The target is a bacterial PKD domain-containing protein, possibly just one domain of it.

Target sequence: MSFEIAGPSRIDAGGSFTWVAFAFGGSGAYQYRWEVTRHAGQQPTTGSERSLSLHVLETDGDLALRLTVTSDNQSRVQSFGVRNCIGGCN

Starting nanobody, numbered sequentially along the chain: QVQLVESGGGLVQAGGSLRLSCAASRRIPSRAFVAWFRQAPGKEREFVAKIFWAFGDTTYGDSVKGRFTISRDNAEYLVYLQMDSLKPEDTAVYYCAALSVGRGATSPEAYEYWGQGTQVTVSS

Computed backbone of the complex, before any changes:
């Protein structure tokens, strides 16, 4: 079983954004667990659907996403980094 | 720009161990991947290991799994490659590389920043 995360790696304006899991193989039935870290010291946001939607503000800083996909009693983990450029980059 | 500097390479006998370090010139952001690649003479660069900074999640190439360990020092912005049970086939120039956003990759073309490399030579 394998999967990919599709979604923005850079955010240039505040608003809502979506990341989607594309899973392949295994049983064909998938369970999802998203973990999102925004600002240092914040509790992670979690989600259990194939897609994750987040409202992102300039003050959130960069996002770090972790997705665990489980199928057929096997789990795989992928990570995804997002640069927050709402206030500009560089 | 970030600069990466590898150190810790050298000559070691087969069955031995060596620890490589990669120092970044700037803070490594939580969104970044750091990876080790290696290149033997006449071969393409080969993925060795990667680590995602925020969570410390690691992935290994099949040829080194169980023998090599990638780790990080979050406070010092250092990445390590502990190489155990070394074989002559591990002889290569080892490169540290960084990818600042997106999904992690095992192909060298995806990586934005590269060190100059450190030579590891494993004698029989």
């Amino acid at each position: 079983m394998s999967f990919e995360i599709a979604g923005p790696s850079r955010i240039d304006a505040g608003g809502s954004f979506t990341w989607v899991a594309f899973a392949f193989g295994g049983s064909g039935a998938y369970q999802y667990r998203w973990e999102v870290t925004r600002h240092a010291g914040q509790q992670p946001t979690t989600g259990s659907e194939r897609s994750l939607s987040l409202h992102v503000l300039e003050t959130d800083g960069d996002l770090a996403l972790r997705l665990t996909v489980t199928s057929d009693n096997q789990s795989r983990v992928q990570s995804f980094g997002v640069r927050n450029c709402i206030g500009g980059c560089n | 720009q970030v600069q990466l500097v590898e150190s810790g390479g050298g000559l070691v006998q087969a069955g031995g161990s060596l620890r490589l370090s990669c120092a970044a010139s700037r803070r490594i952001p939580s969104r970044a991947f750091v990876a080790w690649f290696r290149q033997a003479p006449g071969k393409e660069r080969e993925f060795v290991a990667k680590i995602f900074w925020a969570f410390g999640d690691t992935t290994y190439g099949d040829s080194v799994k169980g023998r090599f360990t990638i780790s990080r020092d979050n406070a010092e912005y250092l990445v390590y490659l502990q190489m155990d049970s070394l074989k002559p086939e591990d002889t290569a120039v080892y490169y540290c590389a960084a990818l600042s956003v997106g999904r992690g990759a095992t192909s060298p073309e995806a990586y934005e920043y590269w060190g100059q490399g450190t030579q590891v030579t494993v004698s029989s």

Every structure and every effect on binding described here is a computer prediction, not a measurement.

The first mutant changes the binder's glycine 104 to proline, in CDR3, where the glycine only grazes the target's Ser79. Predicted affinity is far lower, so the starting design remains the running best. The model cannot place this mutant on the target with confidence. Proline restricts the backbone, and the loop may need a shape that glycine adopts more easily.

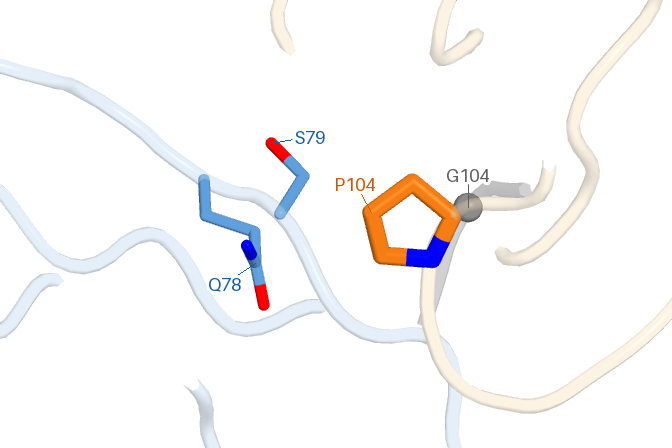
Glycine 104 to proline beside target Gln78 and Ser79, with the old side chain in gray, the new one in orange and target residues in blue. Throughout, dashed lines are the polar contacts of just the one model drawn; the text follows the consensus of the predictions, so the two can differ.

In CDR2, the next swap takes phenylalanine 52 to histidine. The phenyl ring rests against the target's Ala64, Ser79, Phe80 and Gly81. The result is a much lower predicted affinity, and no reliable pose emerges. Histidine is also aromatic, but it is smaller and more polar, which probably suits this largely nonpolar patch of strand poorly.

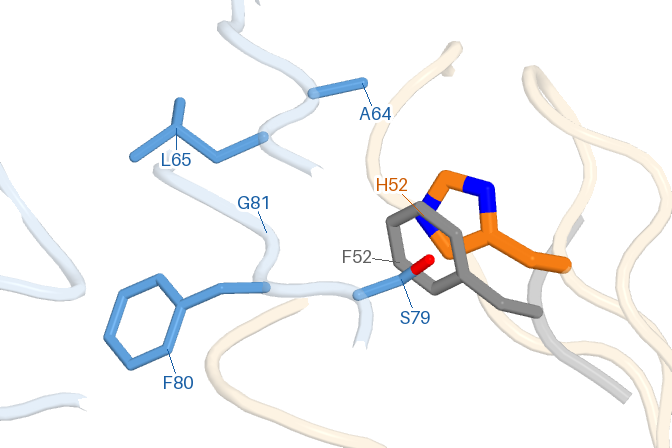
Phenylalanine 52 to histidine, with target Ala64, Leu65, Ser79, Phe80 and Gly81.

Further along CDR2, phenylalanine 55 to isoleucine replaces a ring that lies across the target's Thr37, Ala64, Leu65 and Arg66. Predicted affinity falls steeply, and the binding position becomes uncertain. Isoleucine is hydrophobic too, so the likely loss is the ring's broad, flat face, which a branched side chain cannot reproduce.

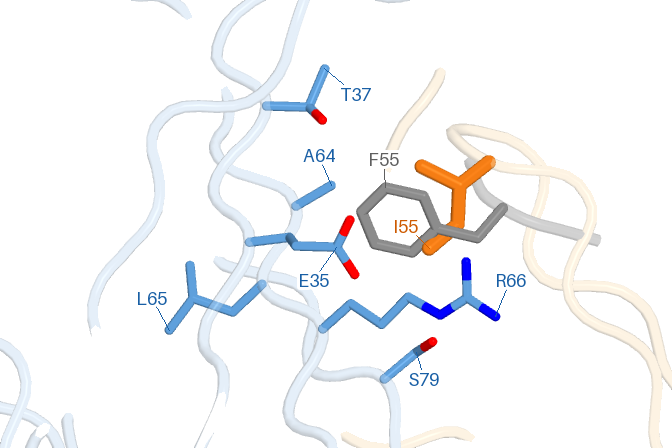
Phenylalanine 55 to isoleucine, with target Glu35, Thr37, Ala64, Leu65, Arg66 and Ser79.

The CDR1 swap arginine 31 to lysine keeps a positive charge. The arginine touches the target's Asp62, Gly81 and Arg83, forming a salt bridge with Asp62 while sitting near the like charge of Arg83. This mutant has far lower predicted affinity and no dependable pose. Charge alone is evidently not enough; lysine may lack the shape or hydrogen-bonding pattern this spot accepts.

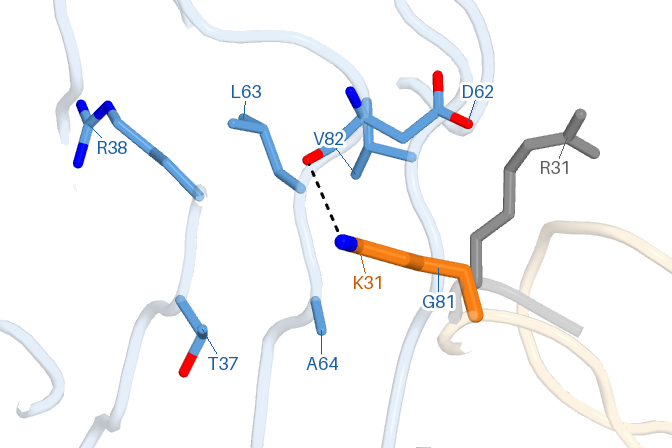
Arginine 31 to lysine, with target Thr37, Arg38, Asp62, Leu63, Ala64, Gly81 and Val82.

Next door, serine 30 to isoleucine enlarges a CDR1 residue that makes only glancing contact with the target's Ala64. Predicted affinity is higher, and the mutant becomes the running best. Ile30 nestles against the target's Arg38, Ala40, Asp62, Leu63 and Ala64. It probably helps by burying surface that serine was too short to reach, including the nonpolar stems of charged side chains.

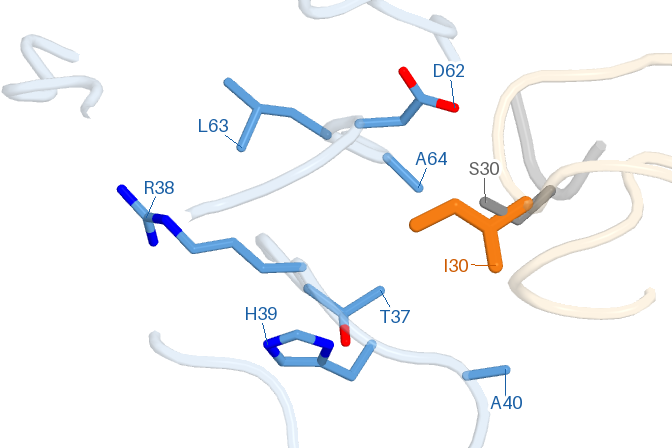
Serine 30 to isoleucine, with target Thr37, Arg38, His39, Ala40, Asp62, Leu63 and Ala64.

With Ile30 in place, the following mutant changes glycine 104 to leucine, again at the CDR3 position that brushes the target's Ser79. It comes out with lower predicted affinity than the running best. For all its bulk, leucine still only brushes Ser79. Together with the proline result, this suggests that glycine is useful here for its backbone freedom.

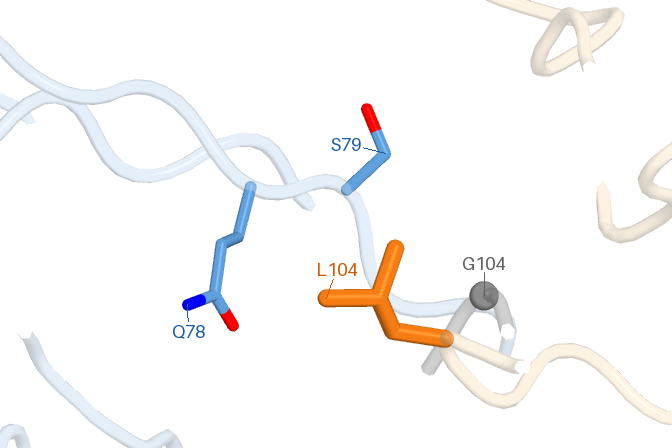
Glycine 104 to leucine, with target Gln78 and Ser79.

Alanine 54 to glycine removes a methyl group from CDR2, at a residue in light contact with the target's Thr37 and Ala64. Predicted affinity rises, and Gly54 joins Ile30 in the running best. Its own contacts are as light as before, but the neighboring binder residue Phe55 now also reaches the target's Val36 and Pro44. A more flexible turn may let that ring settle more fully onto the surface.

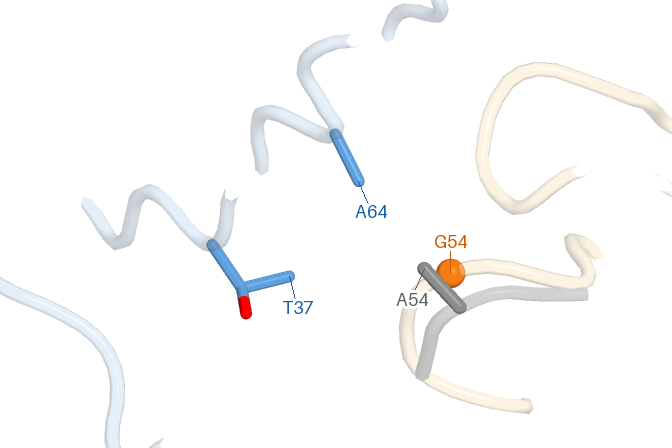
Alanine 54 to glycine, with target Thr37 and Ala64.

Back in CDR1, the swap is arginine 31 to asparagine. In the running best, the arginine lies against the target's Asp62, Gly81, Val82 and Arg83 and keeps its salt bridge to Asp62. Predicted affinity is about the same, and Arg31 stays. Asn31 touches Asp62, Gly81 and Val82 and hydrogen-bonds to the backbone of Val82. The binder's Val101 gains the target's Gly81, while Ile30 loses Asp62 and Leu63, and Phe55 loses Val36. The salt bridge thus appears dispensable, perhaps offset by the new hydrogen bond and by relief from repulsion with Arg83.

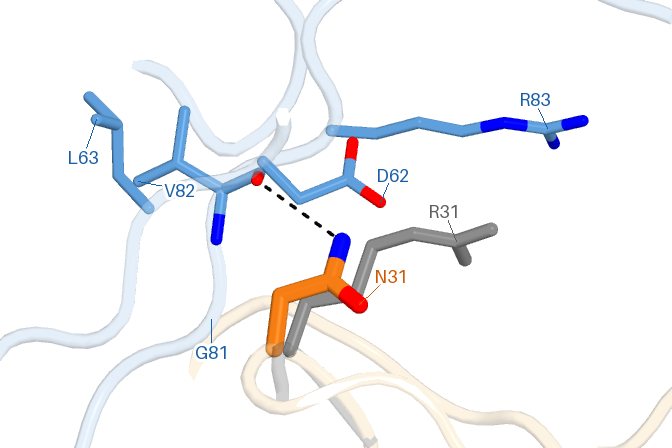
Arginine 31 to asparagine, with target Asp62, Leu63, Gly81, Val82 and Arg83.

Arginine 31 to glutamate reverses the charge of the side chain that sits between the target's Asp62 and Arg83. Here predicted affinity is lower. Glu31 forms a salt bridge with Arg83, but now faces a like charge in Asp62. The binder's Ile30 picks up the target's His39, and Ile30 and Phe55 shed the same contacts as with asparagine. Since asparagine tolerates those losses, placing an acid beside Asp62 is the likelier cost.

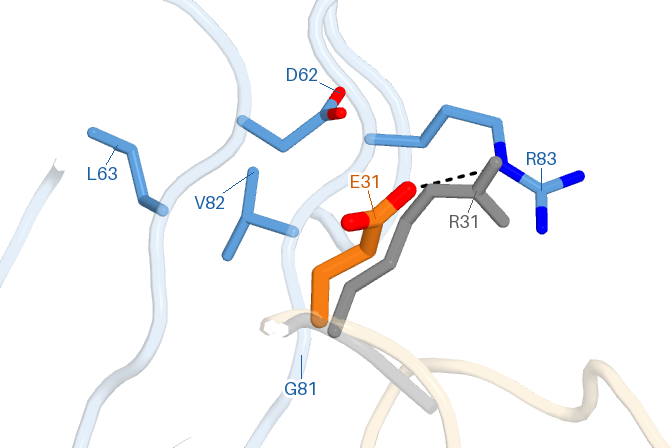
Arginine 31 to glutamate, with target Asp62, Leu63, Gly81, Val82 and Arg83.

Phenylalanine 55 to arginine alters a CDR2 ring that by now covers the target's Glu35, Val36, Thr37, Pro44, Ala64, Leu65 and Arg66. Predicted affinity drops sharply, and the model finds no convincing placement. Arginine could in principle pair with Glu35, but it would also bring positive charge close to Arg66, and it is probably a poor substitute for a nonpolar ring.

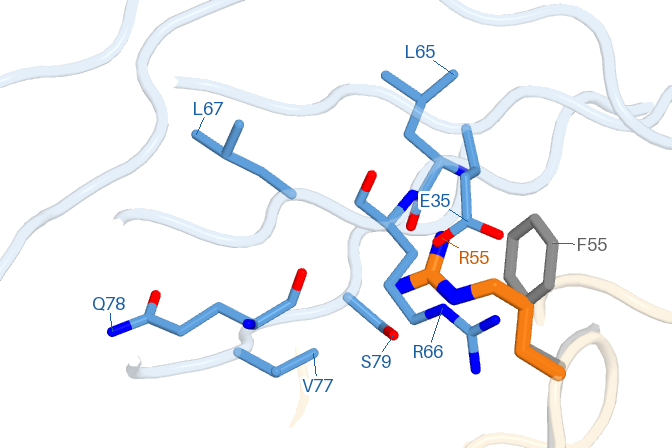
Phenylalanine 55 to arginine, laid onto the earlier design's pose, with target Glu35, Leu65, Arg66, Leu67, Val77, Gln78 and Ser79.

Another CDR1 mutant takes arginine 31 to proline, replacing the residue that spans the target's Asp62, Gly81, Val82 and Arg83. Its predicted affinity is much lower, with no trustworthy pose. Proline has no polar side chain to stand in for those of arginine or asparagine, and its rigid ring may also distort the loop that positions the binder's Ile30.

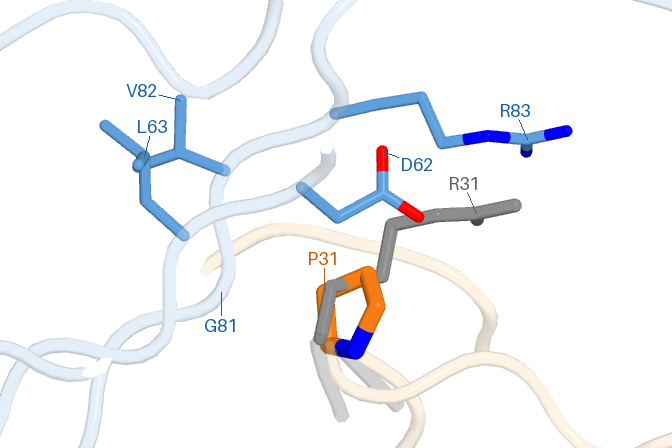
Arginine 31 to proline, with target Asp62, Leu63, Gly81, Val82 and Arg83.

In CDR3, glycine 102 to leucine adds a side chain to a residue whose backbone hydrogen-bonds to the backbone of the target's Gly81. A far lower predicted affinity follows. The hydrogen bond survives, Leu102 touches the target's Ser9, and the binder's Arg103 gains a hydrogen bond to the backbone of target Ile5. However, the binder's Val101 loses Ser9 and Arg83, and its Phe52 loses Phe80. The added bulk seems to push established contacts aside.

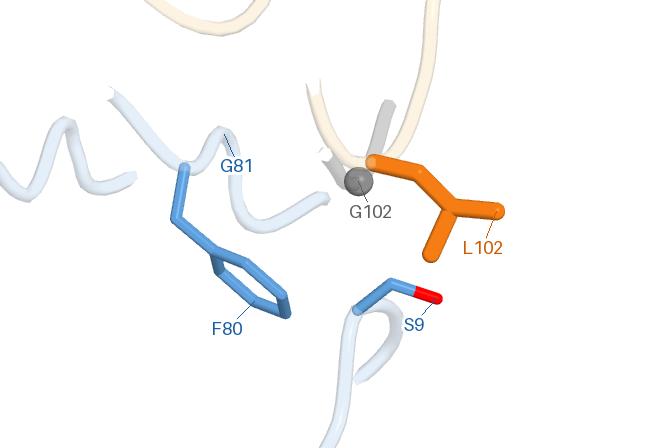
Glycine 102 to leucine, with target Ser9, Phe80 and Gly81.

Aspartate 57 to tyrosine replaces a CDR2 acid that forms a salt bridge with the target's Arg66 and a hydrogen bond with its Ser79. Predicted affinity ends up far below that of the running best. The nanobody adopts a different pose, in which Tyr57 has no consistent contact with the target. The small carboxylate probably helps fix the binder's orientation in a way that a large neutral ring cannot.

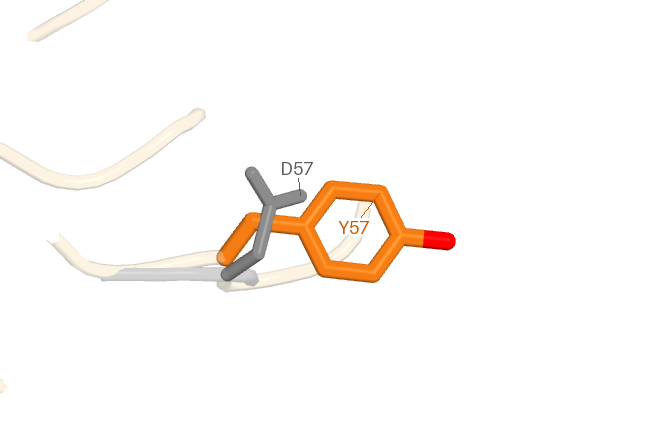
Aspartate 57 to tyrosine, with the old binder laid onto the new pose and no target residue near enough to be drawn.

Phenylalanine 55 to alanine cuts back to a methyl group the CDR2 side chain that stretches from the target's Glu35 and Pro44 to Ala64 and Arg66. Predicted affinity is much lower, and the pose is left unresolved. Alanine adds neither charge nor bulk, so the loss most likely reflects the missing ring itself.

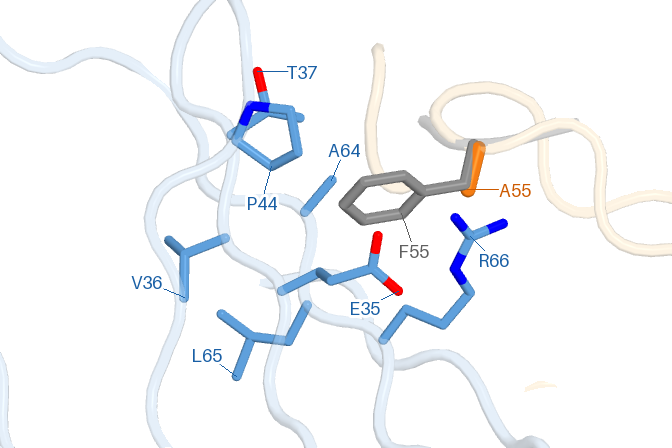
Phenylalanine 55 to alanine, laid onto the earlier design's pose, with target Glu35, Val36, Thr37, Pro44, Ala64, Leu65 and Arg66.

Glycine 102 to phenylalanine puts a ring on the CDR3 residue that pairs its backbone with the target's Gly81. This gives a far lower predicted affinity. The backbone hydrogen bond disappears, and Phe102 merely skims the target's Ser9. The binder's Val101 loses Ser9, although Ile30 gains His39. Leucine keeps the hydrogen bond and also fares poorly, so the shared problem is probably a lack of room for a large side chain.

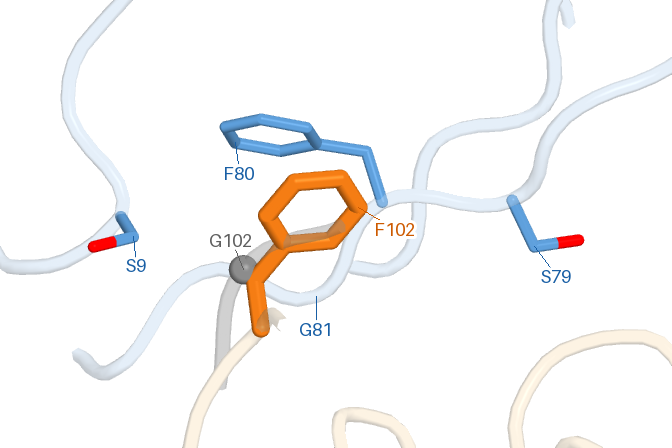
Glycine 102 to phenylalanine, with target Ser9, Ser79, Phe80 and Gly81.

Phenylalanine 55 to isoleucine returns, this time alongside Ile30 and Gly54, where the ring covers the target's Glu35 to Thr37, Pro44, and Ala64 to Arg66. Predicted affinity is again far lower. A pose is available this time, and in it Ile55 reaches only Ala64 and Arg66, while the binder's Arg103 loses the target's Phe80. The shrunken footprint supports the idea that this site needs a ring's breadth.

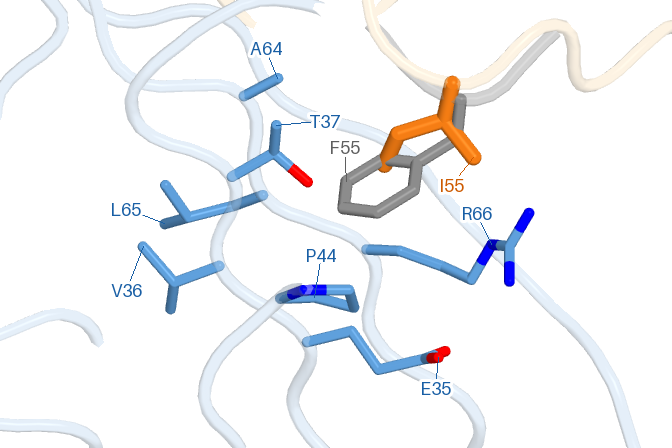
Phenylalanine 55 to isoleucine, with target Glu35, Val36, Thr37, Pro44, Ala64, Leu65 and Arg66.

In CDR3, valine 101 to histidine changes a residue that leans on the target's Ser9 and Arg83. The mutant has higher predicted affinity and takes over as the running best. His101 touches the same two residues, so the contacts do not explain the gain. A polar ring may simply suit these polar neighbors better than valine does.

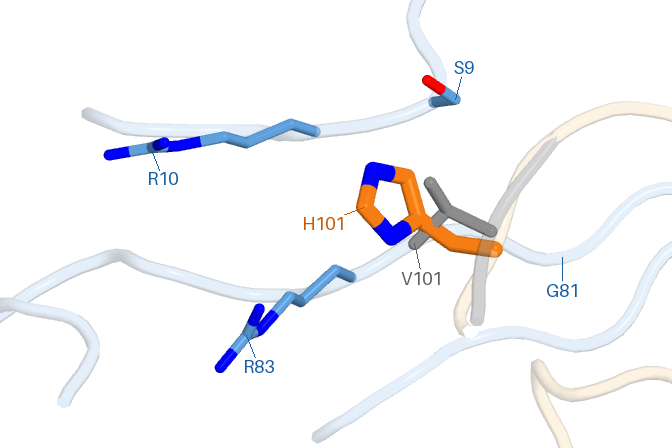
Valine 101 to histidine, with target Ser9, Arg10, Gly81 and Arg83.

Arginine 103 to serine shortens a CDR3 side chain that, in the running best, forms a salt bridge with the target's Glu4 and rests on its Phe80. Predicted affinity is essentially unchanged, and Arg103 is retained. Ser103 keeps the Phe80 contact without the salt bridge, while the binder's His101 gains hydrogen bonds to the side chain and backbone of target Ser9. Either those bonds compensate or the salt bridge contributes little.

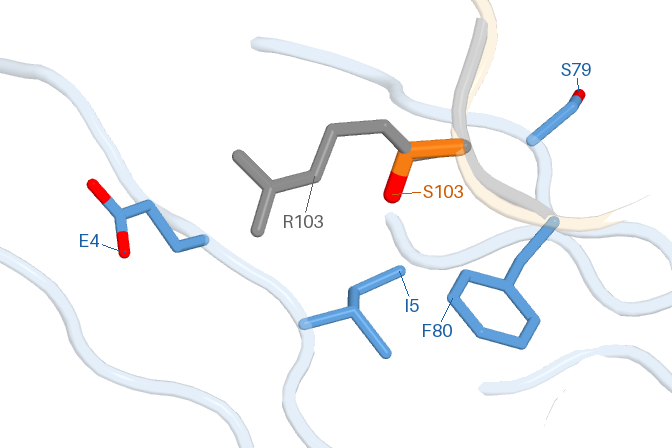
Arginine 103 to serine, with target Glu4, Ile5, Ser79 and Phe80.

The best design overall carries three swaps: serine 30 to isoleucine, alanine 54 to glycine and valine 101 to histidine. Its predicted affinity is far higher than that of the starting nanobody, and its interface is modelled with confidence.

Final sequence: QVQLVESGGGLVQAGGSLRLSCAASRRIPIRAFVAWFRQAPGKEREFVAKIFWGFGDTTYGDSVKGRFTISRDNAEYLVYLQMDSLKPEDTAVYYCAALSHGRGATSPEAYEYWGQGTQVTVSS

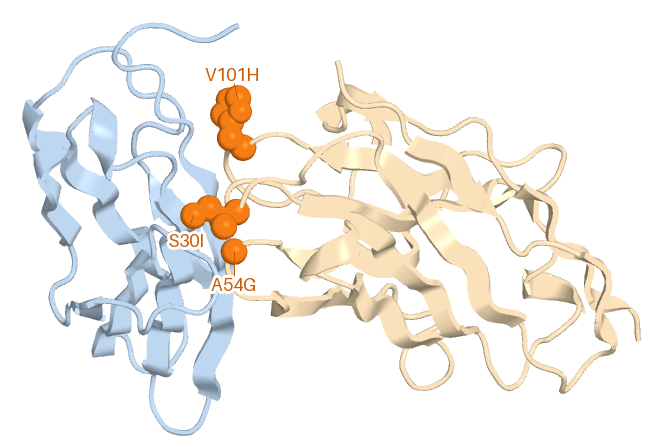
The whole final complex, with the target in pale blue, the binder in pale orange and the side chains that differ from the start as orange spheres.

The predictions favor a binder that covers the target's strands around Ala64 and Ser79 to Gly81 with two phenyl rings, Phe52 and Phe55. They also favor a small acid at binder position 57 to engage the target's Arg66 and Ser79. Around that core, they prefer a branched hydrophobic residue at position 30, reaching toward the target's Arg38 and Leu63, and histidine at 101, against its Ser9 and Arg83. Glycine is preferred at 54, next to the Phe55 ring, at 102, where the backbone meets the target's Gly81, and at 104.

There is some latitude at binder position 31, where arginine and asparagine do about equally well, and at 103, where serine matches arginine. The changes to avoid, by these predictions, are histidine at 52, nonaromatic residues at 55, tyrosine at 57, bulky side chains at 102, proline or leucine at 104, and lysine, glutamate or proline at 31.